# Pairing a minibinder with the edge of a viral β-sheet

An exposed β-strand poses a chemical problem: its backbone offers hydrogen bonds, but water already satisfies them. A binder has to replace that water and also fit the side chains nearby. Here the strand belongs to a virion structural protein, and the binder has 77 residues. All structures and shifts in binding described here come from computation, with no experiment to confirm them.

Target sequence: MANTFKVVTKAGVTSADDIYTVAGSTTTVVLGVMVGNTTTGQITATVTLSSDTSNRAGANNEANQDVELVTNAPIPVGGTLELLSGNKVVMETTDVLKLTASGAADIALSIMEIT

Starting binder: SRIDSATIVLSEDTAEIRFRLGGLDLTLRFPLSSLPDDNDDPDDAVLDQFRDVLRQASSVSEEEIEAALSAAKIRRI

The predicted pose of the binder on its target:
């Protein structure tokens, strides 16, 4: 078992994009998500956690569904939106973190992969 | 309420808005130069930006927004 700290970055996202997909036999803890506006105008950002994992322990478990962690959040010129400060999100194999931005946005994920 | 009161931190050239929405801690950072240059009250300009952010969060009512703005703490460093 290995714990590996990584940053995942993507620059200039202008539409829906898969930023990070969890590899096979991997659990990923997302420690932070930062979205920066690199344009000369206000943009909006939606961060989506996509998962269809269905096998959960417990009597009331449903299959996962795609959720928007934040929807159309405006980011002013020169601004940064920071998510998950103090909260942790756990992703499993094949889960995807997605960004949709109305103008060019940079994104950075701080993660720990557990294999 | 769906939103807790915010802390706004103003530095020489930067605004930082820390708030909780729907259980998530969020932070916006932006340069003060990005705000409208009408300058009647720079505190009001930052609050207007925060209002715009909250209006685009789809689950927050106008009453919740105005309560959060009224309770916001502005700190200068």
């Amino acid at each position: 078992m290995a714990n590996t700290f990584k940053v995942v970055t993507k620059a200039g996202v202008t539409s829906a994009d898969d930023i990070y997909t969890v590899a096979g036999s991997t659990t990923t803890v997302v420690l932070g998500v930062m979205v920066g506006n690199t344009t000369t105008g206000q943009i909006t950002a939606t961060v989506t956690l996509s998962s269809d994992t269905s096998n959960r322990a417990g009597a009331n478990n449903e299959a996962n569904q795609d959720v928007e962690l934040v929807t159309n959040a405006p980011i002013p010129v020169g601004g940064t939106l920071e998510l998950l400060s103090g909260n942790k999100v756990v992703m499993e194999t094949t889960d995807v973190l997605k960004l949709t931005a109305s103008g060019a946005a940079d994104i950075a994920l701080s993660i720990m992969e557990i294999t | 309420s769906r939103i807790d009161s915010a802390t706004i931190v103003l530095s020489e050239d930067t605004a930082e808005i820390r708030f909780r929405l729907g259980g998530l801690d969020l932070t916006l950072r932006f340069p003060l130069s990005s705000l409208p240059d009408d300058n009647d009250d720079p505190d009001d300009a930052v609050l207007d930006q925060f209002r715009d952010v909250l209006r685009q969060a789809s689950s927050v009512s106008e009453e919740e927004i105005e309560a959060a703005l009224s309770a916001a703490k502005i700190r200068r460093i």

At the start, the binder's third strand pairs with the backbone of target T80 and E82, while its first helix lies against target P74 and P76. Each step mutates the reference, meaning the best binder so far.

## The second helix, the strand and the first helix

The first step changes L to V at position 69, in the binder's second helix, where the leucine has no lasting contact with the target. Computed binding goes up, and the variant becomes the reference. The valine makes no steady contact either, but binder L28 now rests against target I75 and P76, suggesting an indirect effect.

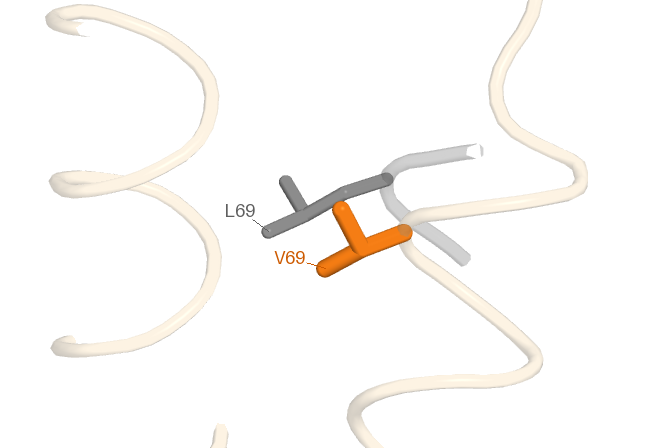
L to V at position 69, with the old side chain gray and the new orange; target residues, blue in other close-ups, are too distant to appear. The close-ups each come from a single predicted structure, whose polar contacts are dashed; the text counts only contacts that most of the models share.

Next come R to Q at position 29 and A to V at position 57. The arginine pairs with the backbone of target T80, and the alanine grazes target T71. This variant ranks worse and has no reliable bound structure. Either mutation could be responsible.

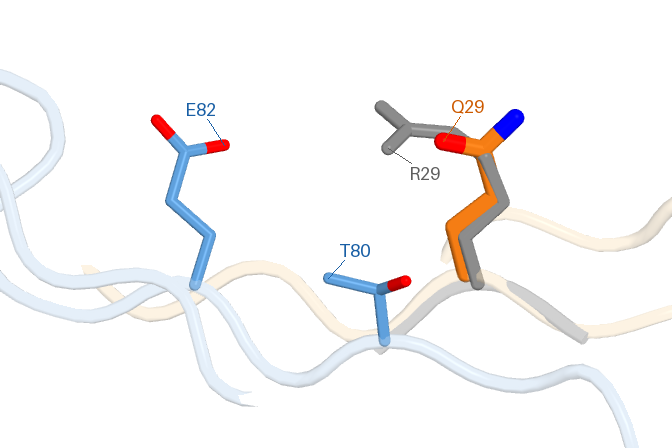
R to Q at position 29, beside target T80 and E82.

Q to N at position 56 shortens a helix side chain that lies against target P74. The modelled interaction gets stronger, and the mutation stays. The asparagine touches target N72 as well as P74, so the shorter amide may fit this surface more closely.

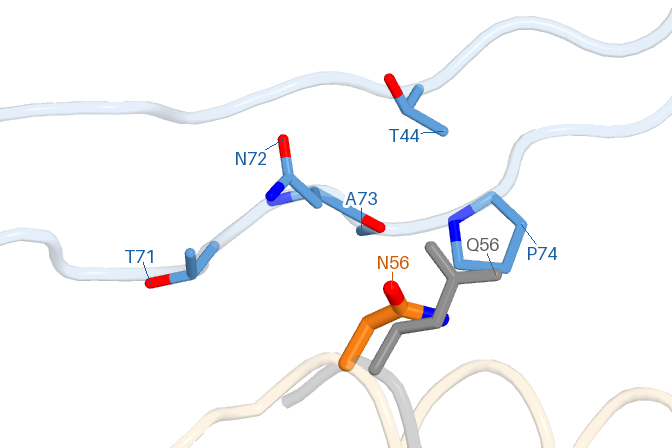
Q to N at position 56, near target N72, A73 and P74.

## The third strand and its flanking loops

F to P at position 30 replaces a ring that leans on target P76. Computed binding goes down sharply, and no dependable pose emerges. Proline lacks both the aromatic surface and a backbone NH, so it probably disturbs packing and strand geometry together.

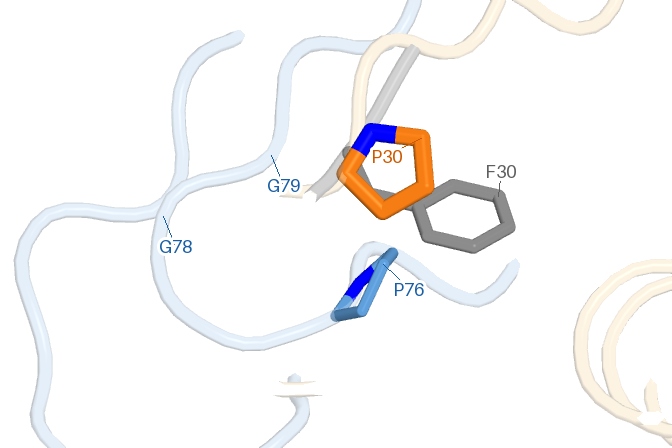
F to P at position 30, with target P76, G78 and G79.

The following step combines G to L at position 23, T to F at position 27, L to K at position 28 and D to W at position 52. In the reference, the glycine hydrogen-bonds to target N87, and the threonine to target E82 and S85. The leucine sits against target I75, P76 and L81, while the aspartate skims target P74. The combination ranks far worse and cannot be placed on the target with confidence. This step alone cannot apportion the blame.

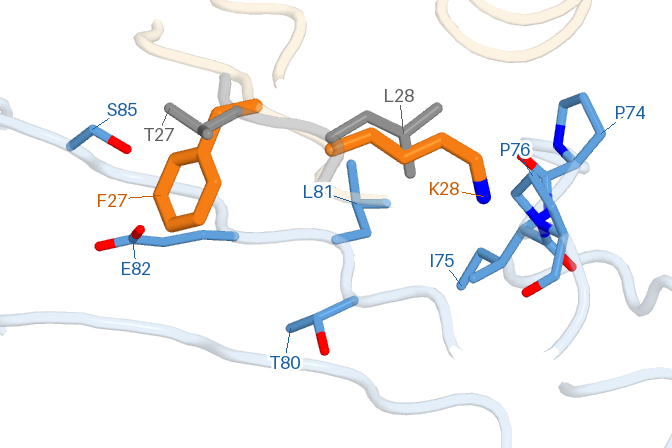
T to F at position 27 and L to K at position 28, overlaid on the earlier pose near target I75, L81 and E82.

L to K at position 28 is then made alone, again replacing the contact with target I75, P76 and L81. It is predicted to destabilize the complex greatly, leaving no trustworthy pose. The likely cost is burying a charge in a nonpolar patch, which could suffice to explain the previous result.

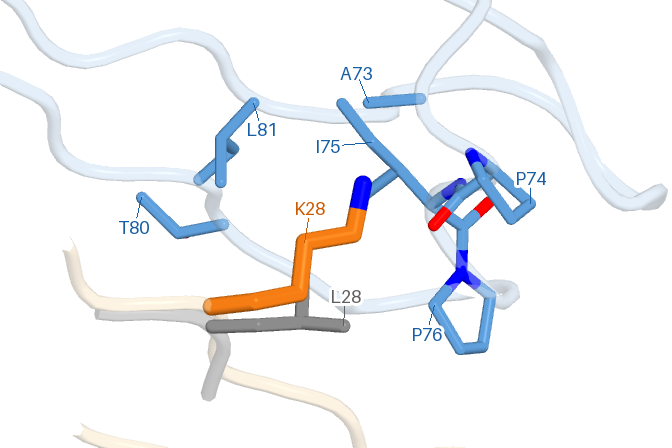
L to K at position 28, overlaid on the earlier pose among target I75, P76 and L81.

S to N at position 34 alters a loop residue that touches target V77 and hydrogen-bonds to its backbone. The modelled interaction gets much weaker. Asparagine keeps both contacts, although binder D25 loses its backbone hydrogen bond to target N87. The larger side chain may shift the strand, but the local contacts do not explain the drop.

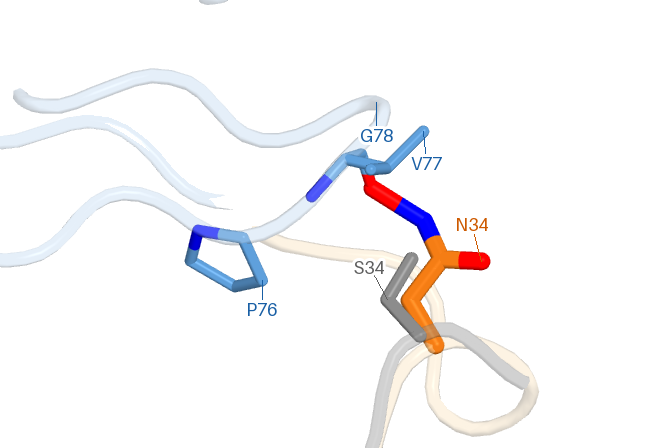
S to N at position 34, next to target P76, V77 and G78.

## Around the target's prolines

A to M at position 57 lengthens the helix residue that only just reaches target T71. Computed binding goes up, making this the reference. Methionine settles against target V70, A73 and P74; binder L26 also gains contact with target V70, and binder D52 hydrogen-bonds to target Q42. The flexible, nonpolar chain plausibly fills space that alanine leaves empty.

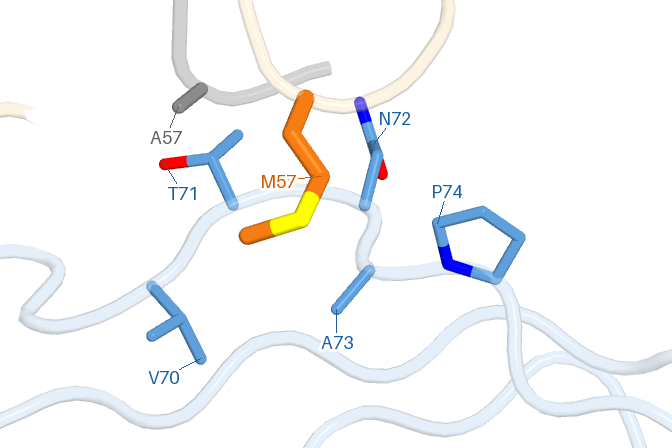
A to M at position 57, facing target V70, A73 and P74.

F to L at position 30 revisits the ring on target P76. The variant ranks far worse. Leucine still reaches that proline, but binder L28 loses target I75, and binder D52 loses target Q42. With both leucine and proline faring poorly here, the site seems to need phenylalanine's size or flat face.

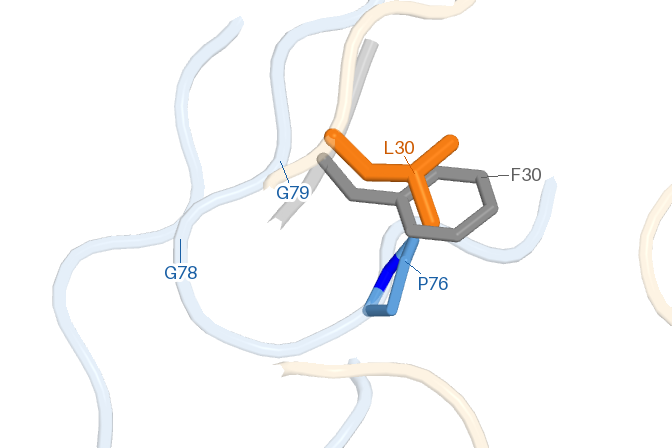
F to L at position 30, with target P76, G78 and G79.

## Along the paired strands and the adjoining helix

T to V at position 27 removes the hydroxyl from a residue whose backbone pairs with target E82. Computed binding holds about level, so the reference stands. The pairing persists, and binder R29 gains a salt bridge to target E82 with no evident benefit.

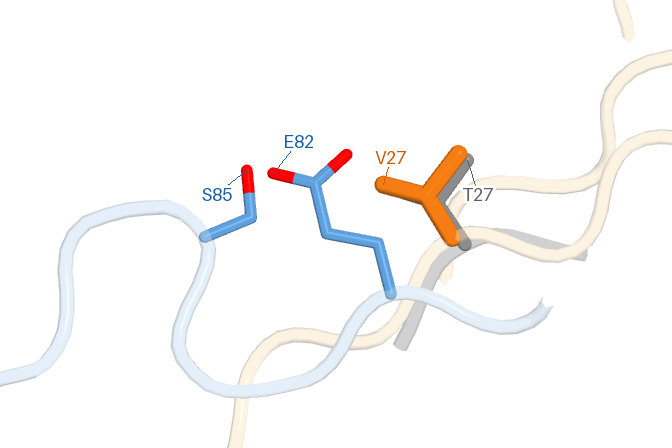
T to V at position 27, beside target E82 and S85.

T to F at position 27 puts a bulky ring on that same partner of target E82. The ranking hardly moves, and threonine stays. The backbone pairing survives and the same salt bridge appears, suggesting that this position works mainly through its backbone.

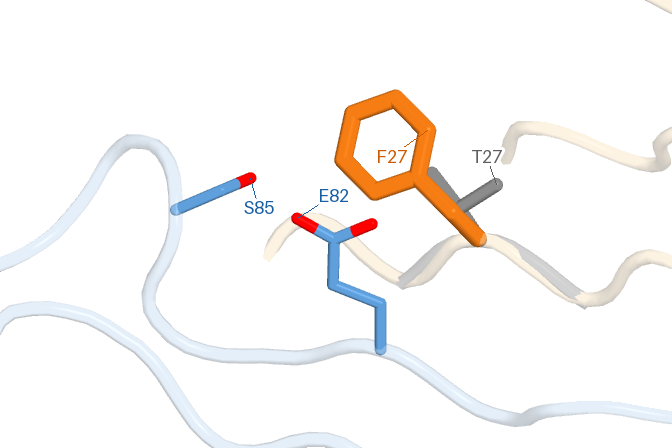
T to F at position 27, beside target E82 and S85.

The next step pairs D to N at position 25 with Q to F at position 49. The aspartate lies loosely along target E82 to S85 and N87; the glutamine hydrogen-bonds to target Q42 and touches target P76. Together the mutations are predicted to stabilize the complex, and both are kept. Asparagine hydrogen-bonds to the backbone of target S85 and, through its own backbone, to target N87, while phenylalanine covers target P74 and P76. Binder L26, L28 and D52 lose contact with target V70, P76 and Q42, respectively. Firmer hydrogen bonding, a ring against the prolines, or both may outweigh those losses.

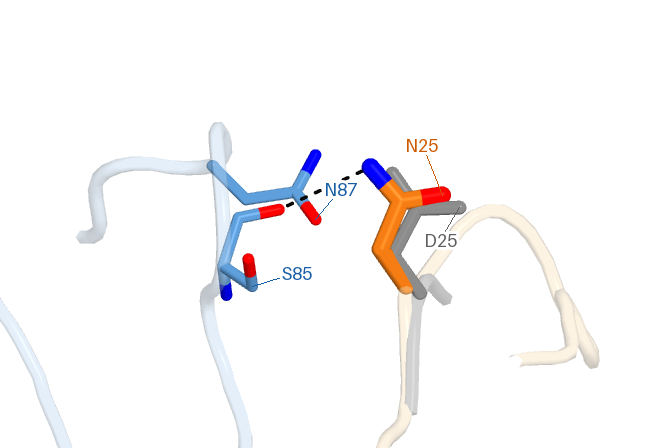
D to N at position 25, near target S85 and N87.

T to R at position 27 adds a positive charge to the residue paired with target E82. The modelled interaction is essentially unchanged, and the mutation is set aside. Arginine keeps the pairing and lies against that glutamate, while binder N25 gains backbone pairing with target S85. Again, this side chain seems to matter little.

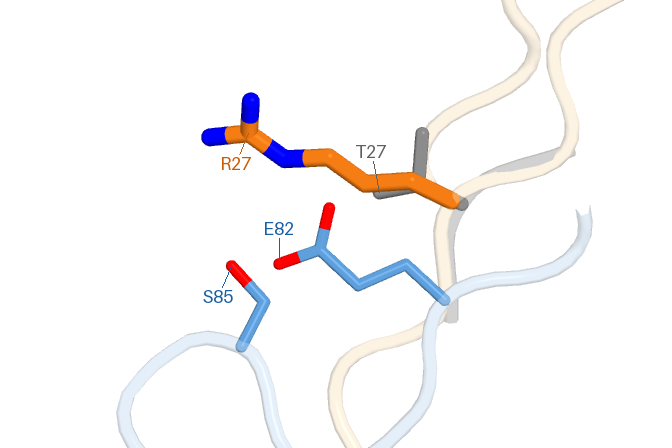
T to R at position 27, beside target E82 and S85.

Another step joins R to A at position 2, T to R at position 27, S to A at position 34 and D to E at position 52. Beforehand, binder R2 has no stable target contact, the threonine pairs with target E82, the serine hydrogen-bonds to target V77, and the aspartate brushes target P74. The set ranks better and becomes the reference.

Binder A2 remains out of contact, while binder R27 adds packing and a hydrogen bond to target S85. Binder A34 gives up the hydrogen bond but nestles against target P76 and V77, and the longer E52 hydrogen-bonds to target Q42. Binder N25 also pairs with target S85, and binder N56 touches target N72. Since the arginine alone makes little difference, the gain probably involves the other mutations, though none is isolated.

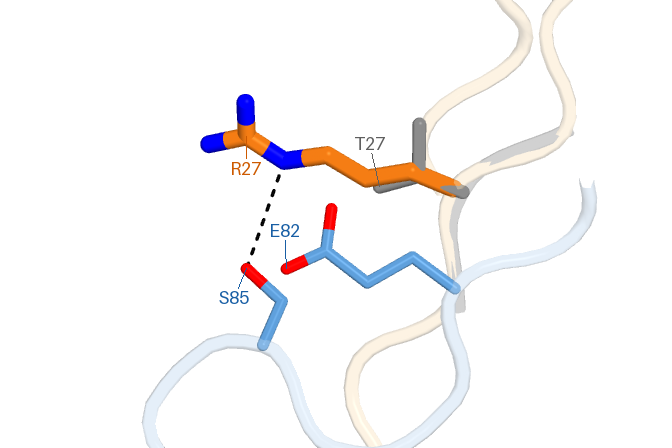
T to R at position 27 in the combined variant, with target E82 and S85.

## The start of the strand and the helix face

L to A at position 24 trims a side chain resting on target L69 and N87. Computed binding goes down. Alanine scarcely reaches target L69, and binder N25 trades its bond to target N87 for backbone pairing with target L84. Lost nonpolar contact is the likely cause.

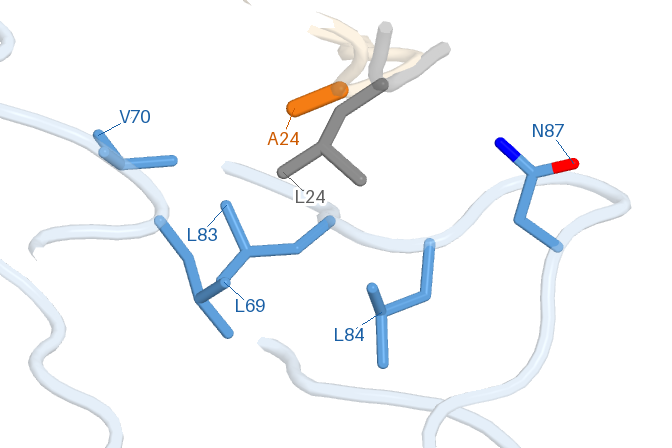
L to A at position 24, near target L69, L84 and N87.

Then come N to H at position 25, L to V at position 28, N to L at position 56 and M to E at position 57. On the target, the old residues respectively contact S85 and N87; I75 and L81; N72 and P74; and V70, A73 and P74. The modelled interaction gets far weaker, with no convincing bound arrangement. A charge in methionine's nonpolar site is one suspect, but any of these mutations could contribute.

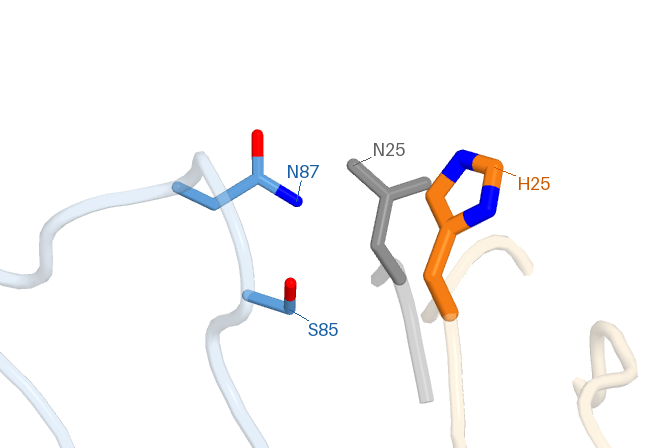
N to H at position 25, near target S85 and N87.

## The whole interface

The best design is the last reference, carrying A2, N25, R27, A34, F49, E52, N56, M57 and V69. It ranks far better than the start, and its interface is predicted with confidence.

Final binder: SAIDSATIVLSEDTAEIRFRLGGLNLRLRFPLSALPDDNDDPDDAVLDFFREVLRNMSSVSEEEIEAAVSAAKIRRI

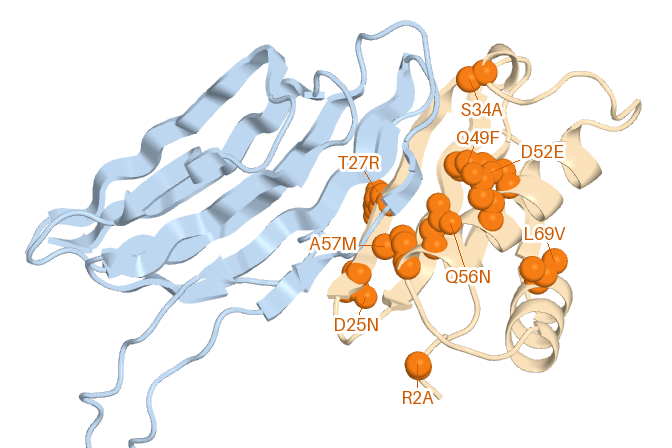
The final complex, with the target pale blue, the binder pale orange and the side chains that differ from the start as orange spheres.

The predictions favor a binder strand whose backbone pairs with target T80, E82 and S85, supported by leucines at binder positions 24 and 28 and phenylalanine at 30. Position 27 tolerates varied side chains. On the binder's helix, they favor a short amide at 56 and a long nonpolar chain at 57. Asparagine at 25, alanine at 34, phenylalanine at 49 and glutamate at 52 also look suitable, though their support comes only from combined mutations. The predictions disfavor lysine at 28, loss of the ring at 30, a trimmed side chain at 24 and the bulkier asparagine at 34.